# A minibinder against an archease domain

The target was an archease domain-containing protein from an unclassified Candidatus Omnitrophota bacterium. The site comprised one face of a helix, bearing acidic and aromatic side chains, together with the neighbouring strands and loops.

Target sequence: MKRYEQFSHTADIGVRVFGRTLEELFENAAFAMFDIIADLDGLKGDITRDFELTAPNYEELLISWLDELLYNFYTKGIIFYKFEVTLVSADLINAKAFGRAVSDNRNRLKTEIKAATYYNLKIIKKDDYYEVDIIFDV

Starting binder, a helical protein of 75 residues: MEEIYEEVIEYLEEFMEVARDYGHYGLYRWVRFQIRHIERQFDLSNSREDYRELLRRARRMRRLFREFLRELAAQ

In silico complex, binder last:
């Protein structure tokens, strides 16, 4: 199953994200966001960050997850390329992300993402997988 | 409701200024975009749910500001 597919939404970028579990869905959402930000092909590095975040529901939790990653990108100059989400519950995420410093990899940068938006944001459970459409403000 | 909005904008402007003052120009620009986004959403809000979503984003930005300040203090 593919991680995501991209679609156009006016001047912004949309992705439809897939996952067999909510954990995989959140991993693939983060991957989709950074795959838009930078060329991730062959990227490796030694930076890791641990995350524990809370929010009142799954959609808020997803936005908080993506916002925290964007914060690290803009504050610390980290391109994240790999994600391990170990738990998603109704109000909690535990995760680890793997990254590389932008300083040696500026030529990989593609599109600036300002935010993931709430526009039509709803996680949908299918028979044996989850999907979510995310509109990114670029 | 408007008093809370104005308070949120004021501390986000502080976030932006501290980011700039400490040389975090990427973060400065990113926070500036968040302020503009919140202002636009506030102007377009026409339901209680729209307003609640705006406040949730503002609260996340406030949390990130506190995190940034803690990291600056730890240097």
């Amino acid at each position: 199953m593919k991680r995501y597919e991209q679609f156009s939404h006016t001047a912004d970028i949309g992705v439809r994200v897939f996952g067999r579990t909510l954990e995989e869905l959140f991993e693939n959402a983060a991957f989709a966001m950074f795959d838009i930000i930078a060329d991730l092909d062959g990227l490796k590095g030694d930076i890791t960050r641990d995350f524990e975040l809370t929010a009142p529901n799954y959609e808020e939790l997803l936005i908080s997850w993506l916002d925290e990653l964007l914060y690290n990108f803009y504050t610390k100059g980290i391109i994240f390329y790999k994600f391990e989400v170990t738990l998603v519950s109704a109000d909690l995420i535990n995760a680890k992300a793997f990254g590389r410093a932008v300083s040696d990899n500026r030529n990989r940068l593609k599109t600036e993402i300002k935010a993931a938006t709430y526009y039509n944001l709803k996680i949908i459970k299918k028979d044996d997988y989850y999907e979510v459409d995310i509109i990114f403000d670029v | 409701m408007e008093e809370i909005y104005e308070e949120v904008i004021e501390y986000l402007e502080e976030f932006m200024e501290v980011a700039r003052d400490y040389g975090h120009y990427g973060l400065y620009r990113w926070v500036r975009f968040q302020i503009r986004h919140i202002e636009r959403q506030f102007d377009l809000s026409n339901s209680r749910e729209d307003y609640r979503e705006l406040l949730r984003r503002a609260r996340r930005m406030r949390r990130l500001f506190r995190e940034f300040l803690r990291e600056l203090a730890a240097q």

No binding measurements enter this account; every structure and outcome was computed. Each mutant was made from the best design so far, the incumbent, and compared with it. All substitutions were in the binder.

(1) Gly26Val, Leu27Phe and Glu53Asp were made together. Gly26 had grazed target Tyr74, Leu27 had packed against target Tyr71 and Thr75, and Glu53 had rested on target Tyr118. Predicted binding worsened greatly. No reliable bound arrangement emerged, so crowding by valine and phenylalanine was only a possible cause.

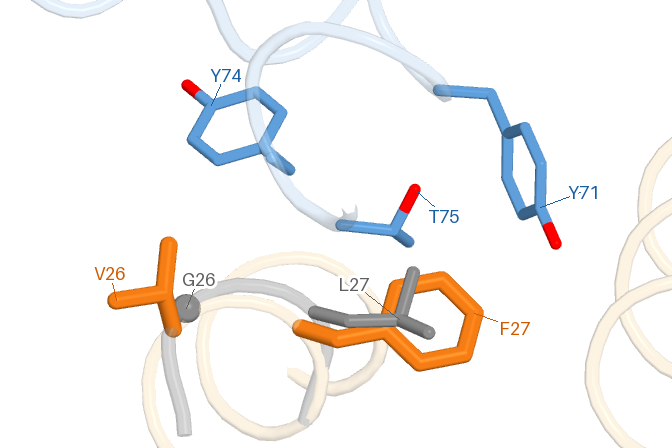
Leu27Phe and Gly26Val beside target Tyr71, Tyr74 and Thr75, with old side chains gray, new ones orange and target residues blue. The close-ups each come from a single predicted structure, whose polar contacts are dashed; only those that persist from model to model count as bonds in the text.

(2) Trp30Leu, Arg57Met and Glu67Leu were combined. Trp30 had packed against target Leu70, Tyr71, Tyr74 and Lys114, and Arg57 had paired with target Asp67. Glu67 had lain on target Tyr71, near the like charge of target Glu68. The mutant was predicted to bind comparably to the incumbent, which was retained. Leu30 reached only target Tyr74, Met57 made no lasting contact, and Leu67 stayed on target Tyr71. Relief of charge repulsion may have offset the losses.

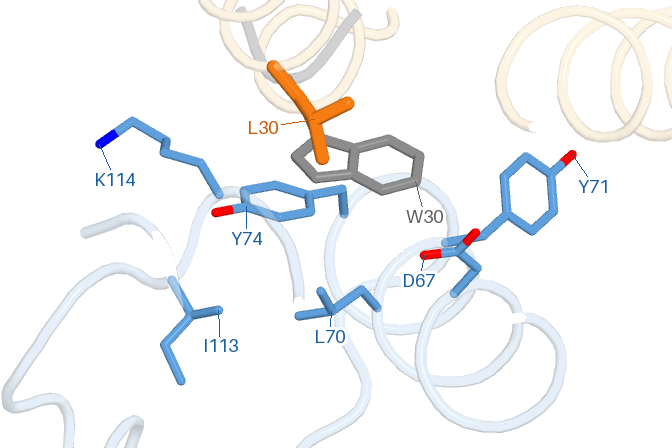
Trp30Leu with target Leu70, Tyr71, Tyr74 and Lys114.

(3) Glu71Asn replaced a glutamate that hydrogen-bonded to target Tyr71 and formed a salt bridge with target Lys76. In the model, it seemed to hurt binding. Asparagine scarcely reached either partner, presumably being too short or lacking the necessary charge.

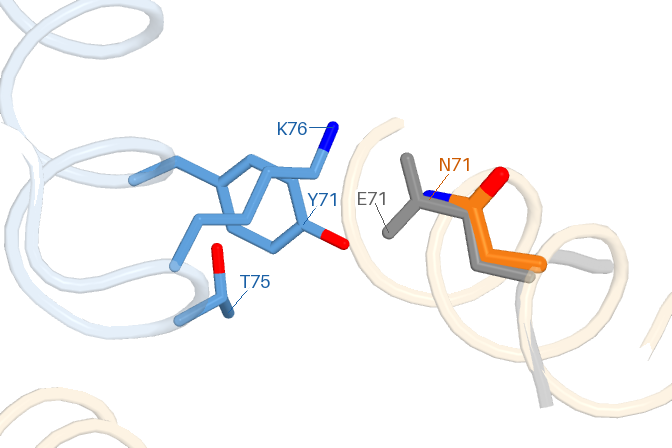
Glu71Asn with target Tyr71, Thr75 and Lys76.

(4) Glu71Gln altered the same partner of target Tyr71 and Lys76 while preserving its length. Looser binding was predicted. Glutamine also made only glancing contacts, suggesting that both amides suffered from the missing negative charge.

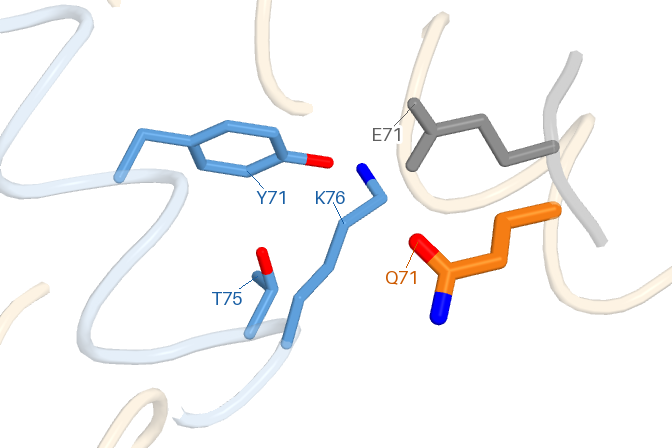
Glu71Gln with target Tyr71, Thr75 and Lys76.

(5) Arg60Lys changed an arginine that bridged target Glu60 and Asp67, packed against target Ile63 and Ser64, and hydrogen-bonded to target Tyr118. It was predicted to be strongly detrimental. Lysine held only target Asp67. In this pose, its single ammonium group probably could not span the partners of the broad guanidinium group.

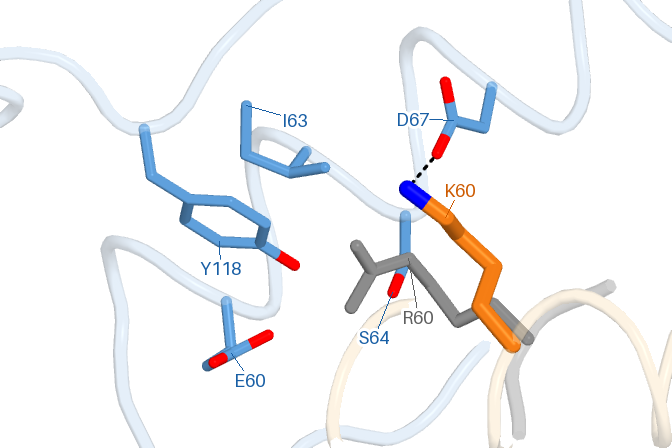
Arg60Lys with target Glu60, Ile63, Ser64, Asp67 and Tyr118.

(6) Phe33His, His37Ile and Glu53Arg came together. Phe33 had packed against target Lys114, His37 had brushed target Asp137, and Glu53 had rested on target Tyr118. Predicted binding improved, and this mutant became the incumbent. His33 kept its packing and added a hydrogen bond to target Asp137, Ile37 lightly touched target Ala115, and Arg53 remained on target Tyr118. The new bond and the charge reversal near an acidic surface may both have helped, but neither was isolated.

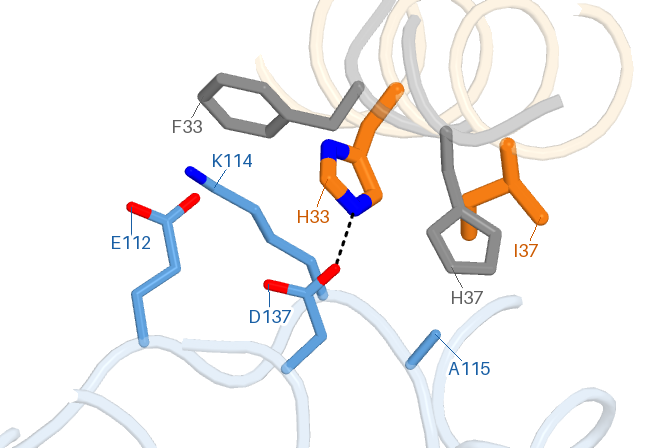
Phe33His and His37Ile with target Glu112, Lys114, Ala115 and Asp137.

(7) Leu27Thr, Arg56Leu and Leu64Ala were combined. Both leucines had touched target Tyr71, with Leu27 also on target Thr75; Arg56 had packed against target Pro56 and paired with target Glu60. The mutant was a weaker predicted binder than the incumbent. Thr27 kept only target Thr75, Leu56 packed without a salt bridge, and Ala64 still met target Tyr71. Binder Trp30 also lost target Leu70 and Lys114. No one substitution could be blamed.

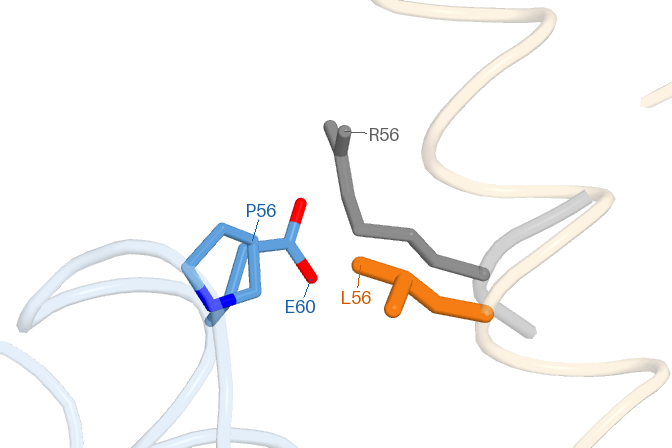
Arg56Leu with target Pro56 and Glu60.

(8) Arg29Met replaced the salt-bridge partner of target Glu112. It appeared to hurt computed binding severely. Methionine found no stable contact, and binder Leu27 slipped off target Tyr71. The ion pair probably helped to position this end of the helix.

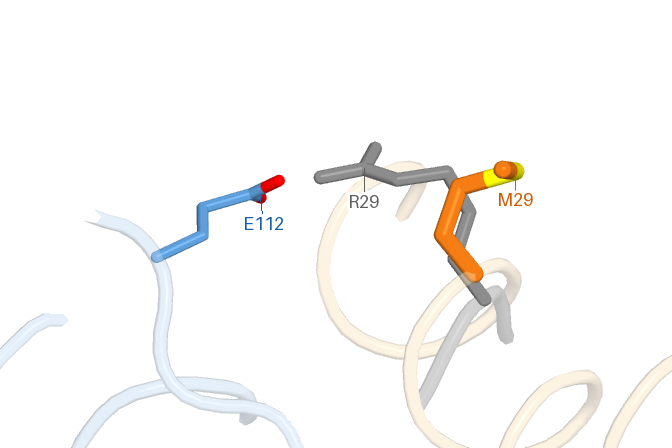
Arg29Met with target Glu112.

(9) Gln34Glu altered a side chain that hydrogen-bonded to the backbone of target Lys114. Much looser binding was predicted. The bond disappeared and the glutamate lay near target Asp67, so it likely traded a hydrogen-bond donor for charge repulsion.

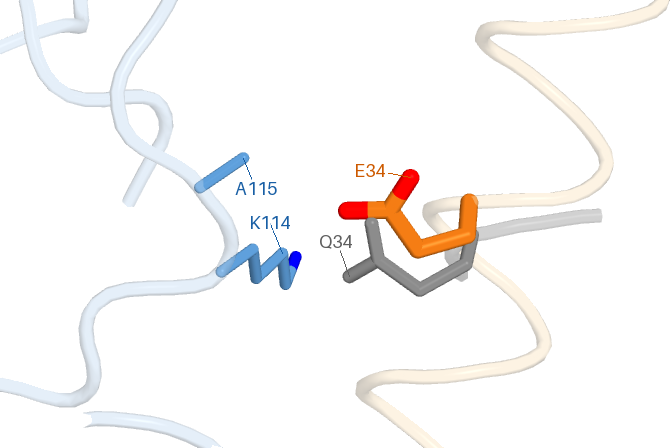
Gln34Glu with target Lys114 and Ala115.

(10) Leu27Ile exchanged the leucine on target Tyr71 and Thr75 for its isomer. The prediction was strongly detrimental to binding. Isoleucine touched only target Thr75, and binder Trp30 left target Leu70. Branching next to the backbone, as in threonine, may have fitted poorly here.

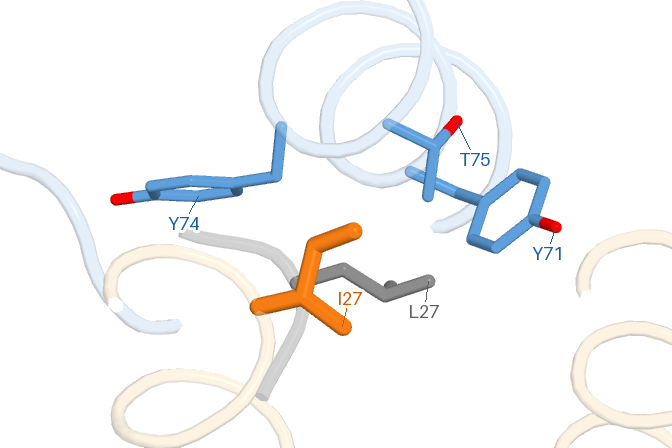
Leu27Ile with target Tyr71, Tyr74 and Thr75.

(11) Arg60Lys was made again, now in an incumbent whose arginine only packed against target Ser64 and paired with target Asp67. Predicted binding held, and the incumbent stayed. Lysine hydrogen-bonded to target Ser64 and paired with target Glu68. With a smaller network to replace than in mutant 5, it apparently sufficed.

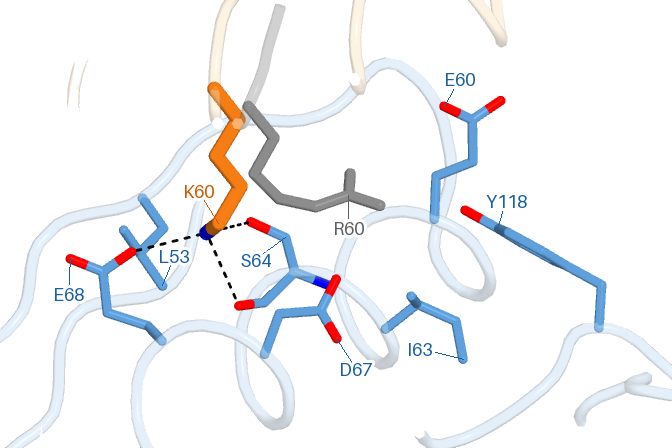
Arg60Lys with target Glu60, Ser64, Asp67 and Glu68.

(12) Arg57Phe replaced another salt-bridge partner of target Asp67. The mutant was a weaker binder in the model. Phenylalanine made no lasting contact, so the ion pair probably went uncompensated. Methionine had been tolerated here, but only alongside other substitutions.

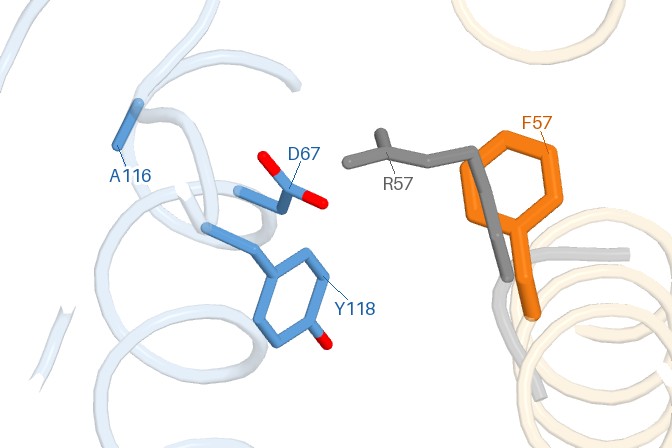
Arg57Phe with target Asp67, Ala116 and Tyr118.

(13) Arg29Met, Arg56Ser and Arg63Tyr replaced arginines paired with target Glu112, Glu60 and Glu68, respectively. Together they seemed not to matter for predicted binding, and none was kept. Met29 again lacked a partner, but Ser56 hydrogen-bonded to target Glu60 and Tyr63 packed against target Leu53. Binder Arg40 also gained a salt bridge to target Asp137. These and other new contacts may have absorbed the cost seen with Arg29Met alone.

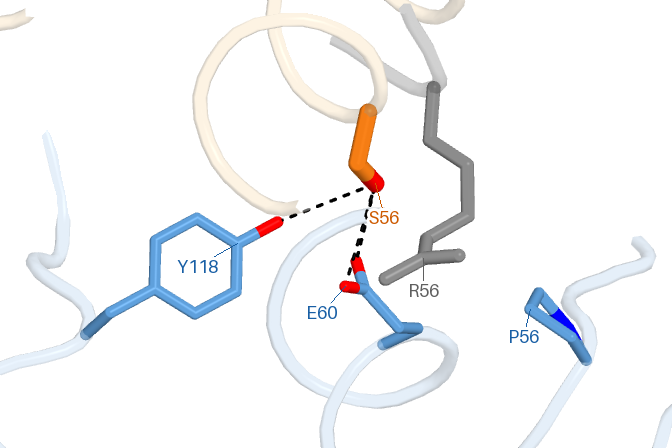
Arg56Ser with target Pro56, Glu60 and Tyr118.

(14) Leu27Ala shortened the side chain packed against target Tyr71 and Thr75. Much tighter binding was predicted, and the mutant became the incumbent. Alanine itself only skimmed target Tyr74 and Thr75. However, binder His24 now packed against target Thr75, and binder Arg29 and His33 engaged target Tyr74, while binder Trp30 released target Lys114 and His33 released target Asp137. A small, unbranched, helix-favoring residue probably let the helix settle in a way that the other side chains had not.

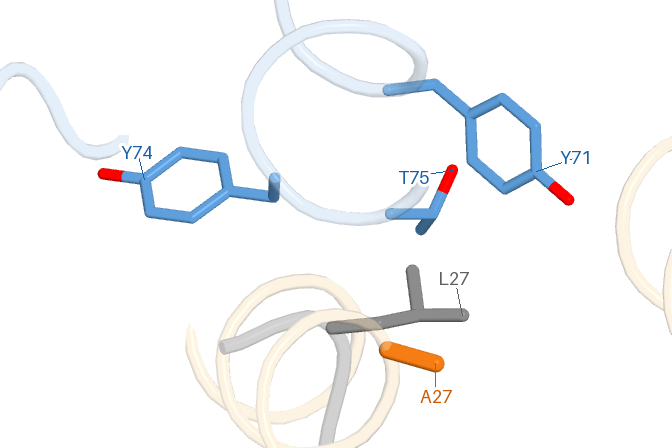
Leu27Ala with target Tyr71, Tyr74 and Thr75.

(15) Arg40Lys, Arg57Phe and Glu67Ser were combined. Arg40 had bridged target Asp12 and Asp137, while Arg57 had engaged target Ile63, Asp67 and the backbone of Ala116. Glu67 had no lasting partner. The set was predicted to be highly detrimental. The binder shifted, Lys40 kept only target Asp137, and neither Phe57 nor Ser67 held the target. Weakening both arginine anchors was a plausible cause.

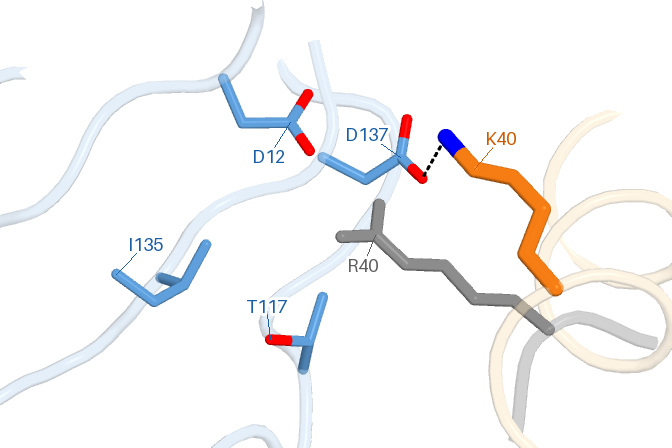
Arg40Lys with target Asp12, Thr117 and Asp137.

(16) Glu17Arg, Leu55Val and Leu64Lys came together. Only Leu64 had been in steady contact, against target Tyr71. Predicted binding worsened. Lys64 kept that packing and paired with target Glu68, but binder Arg63 lost the same partner, so a salt bridge was perhaps merely exchanged. Binder His33 also lost its hydrogen bond to target Tyr74. Arg17 and Val55 stayed off the interface, though indirect effects were possible.

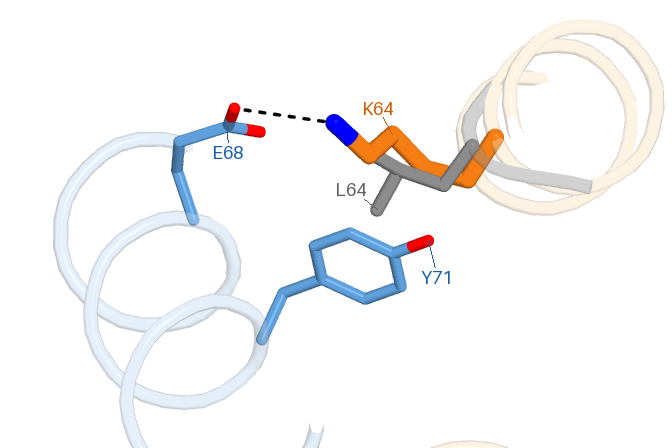
Leu64Lys with target Glu68 and Tyr71.

(17) Arg56Ile changed the residue that packed against target Pro56 and paired with target Glu60. The mutant was a weaker predicted binder than the incumbent. Like leucine earlier, isoleucine packed against both but offered the carboxylate no polar partner, which even serine had supplied.

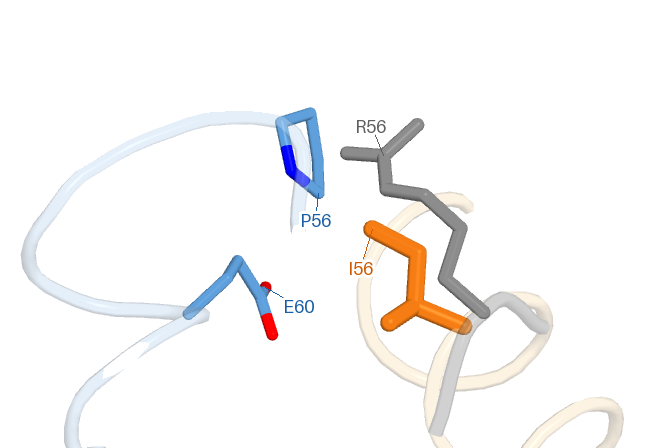
Arg56Ile with target Pro56 and Glu60.

(18) Arg53Leu replaced an arginine lying against target Glu60 and Tyr118. It seemed to hurt modelled binding greatly. Leucine touched only target Tyr118, which binder Gln41 no longer reached. Length and positive charge near the acidic patch probably mattered, even without a salt bridge.

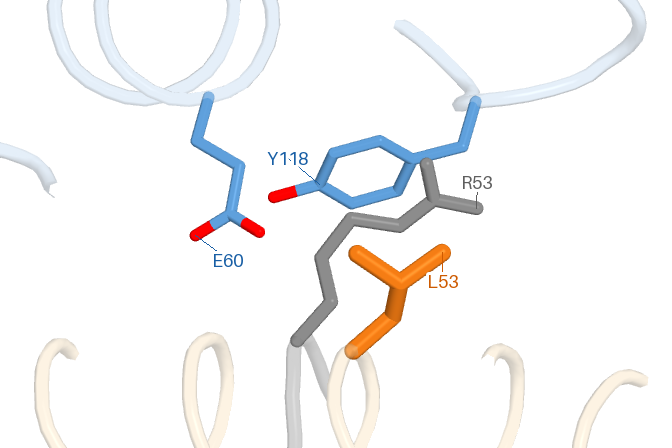
Arg53Leu with target Glu60 and Tyr118.

(19) Arg29Lys altered the residue that packed against target Tyr74 and paired with target Glu112. Tighter binding was predicted, and the mutant became the incumbent. Lysine preserved both interactions. Binder Arg40 gained target Thr117 and binder Leu64 gained contacts with target Glu68 and Tyr71, while binder Arg60 lost target Asp67. The local contacts did not explain the improvement.

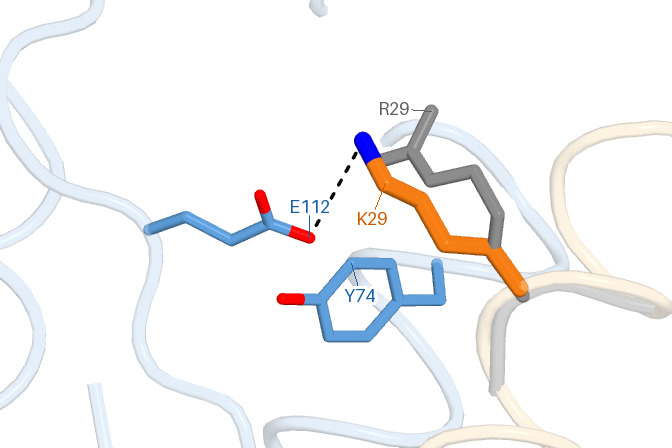
Arg29Lys with target Tyr74 and Glu112.

Mutant 19 was the best design overall, carrying Leu27Ala, Arg29Lys, Phe33His, His37Ile and Glu53Arg. Its interface was modelled with confidence, and it was predicted to bind far better than the starting design.

Final binder sequence: MEEIYEEVIEYLEEFMEVARDYGHYGAYKWVRHQIRIIERQFDLSNSREDYRRLLRRARRMRRLFREFLRELAAQ

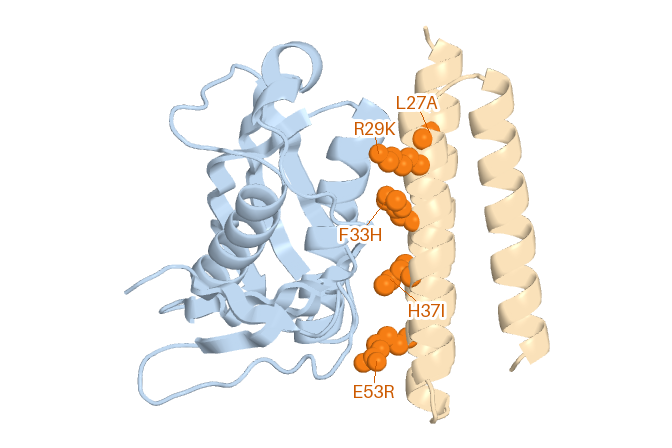
The final complex, with the target pale blue, the binder pale orange and side chains that differ from the start shown as orange spheres.

The predictions favored a binder that met the target's acidic residues with long, positive side chains. These were lysine at binder position 29 for target Glu112, and arginines at 53 and 56 near target Glu60, at 57 for target Asp67, and, on less direct evidence, at 40 for target Asp12 and Asp137. Target Lys76 called for the opposite charge, a glutamate at binder position 71. Around target Tyr71, Tyr74 and Thr75, the favored design packed Trp30, His33, Leu64 and Phe68, with a small alanine at binder position 27.

The predictions disfavored bulky or β-branched residues at binder position 27, an acid at 34, neutral amides at 71, and lone hydrophobic replacements of the positive residues at 29, 53, 56 and 57. Lysine was an acceptable or better substitute for arginine where few partners were involved, but was disfavored where the arginine tied several target groups together.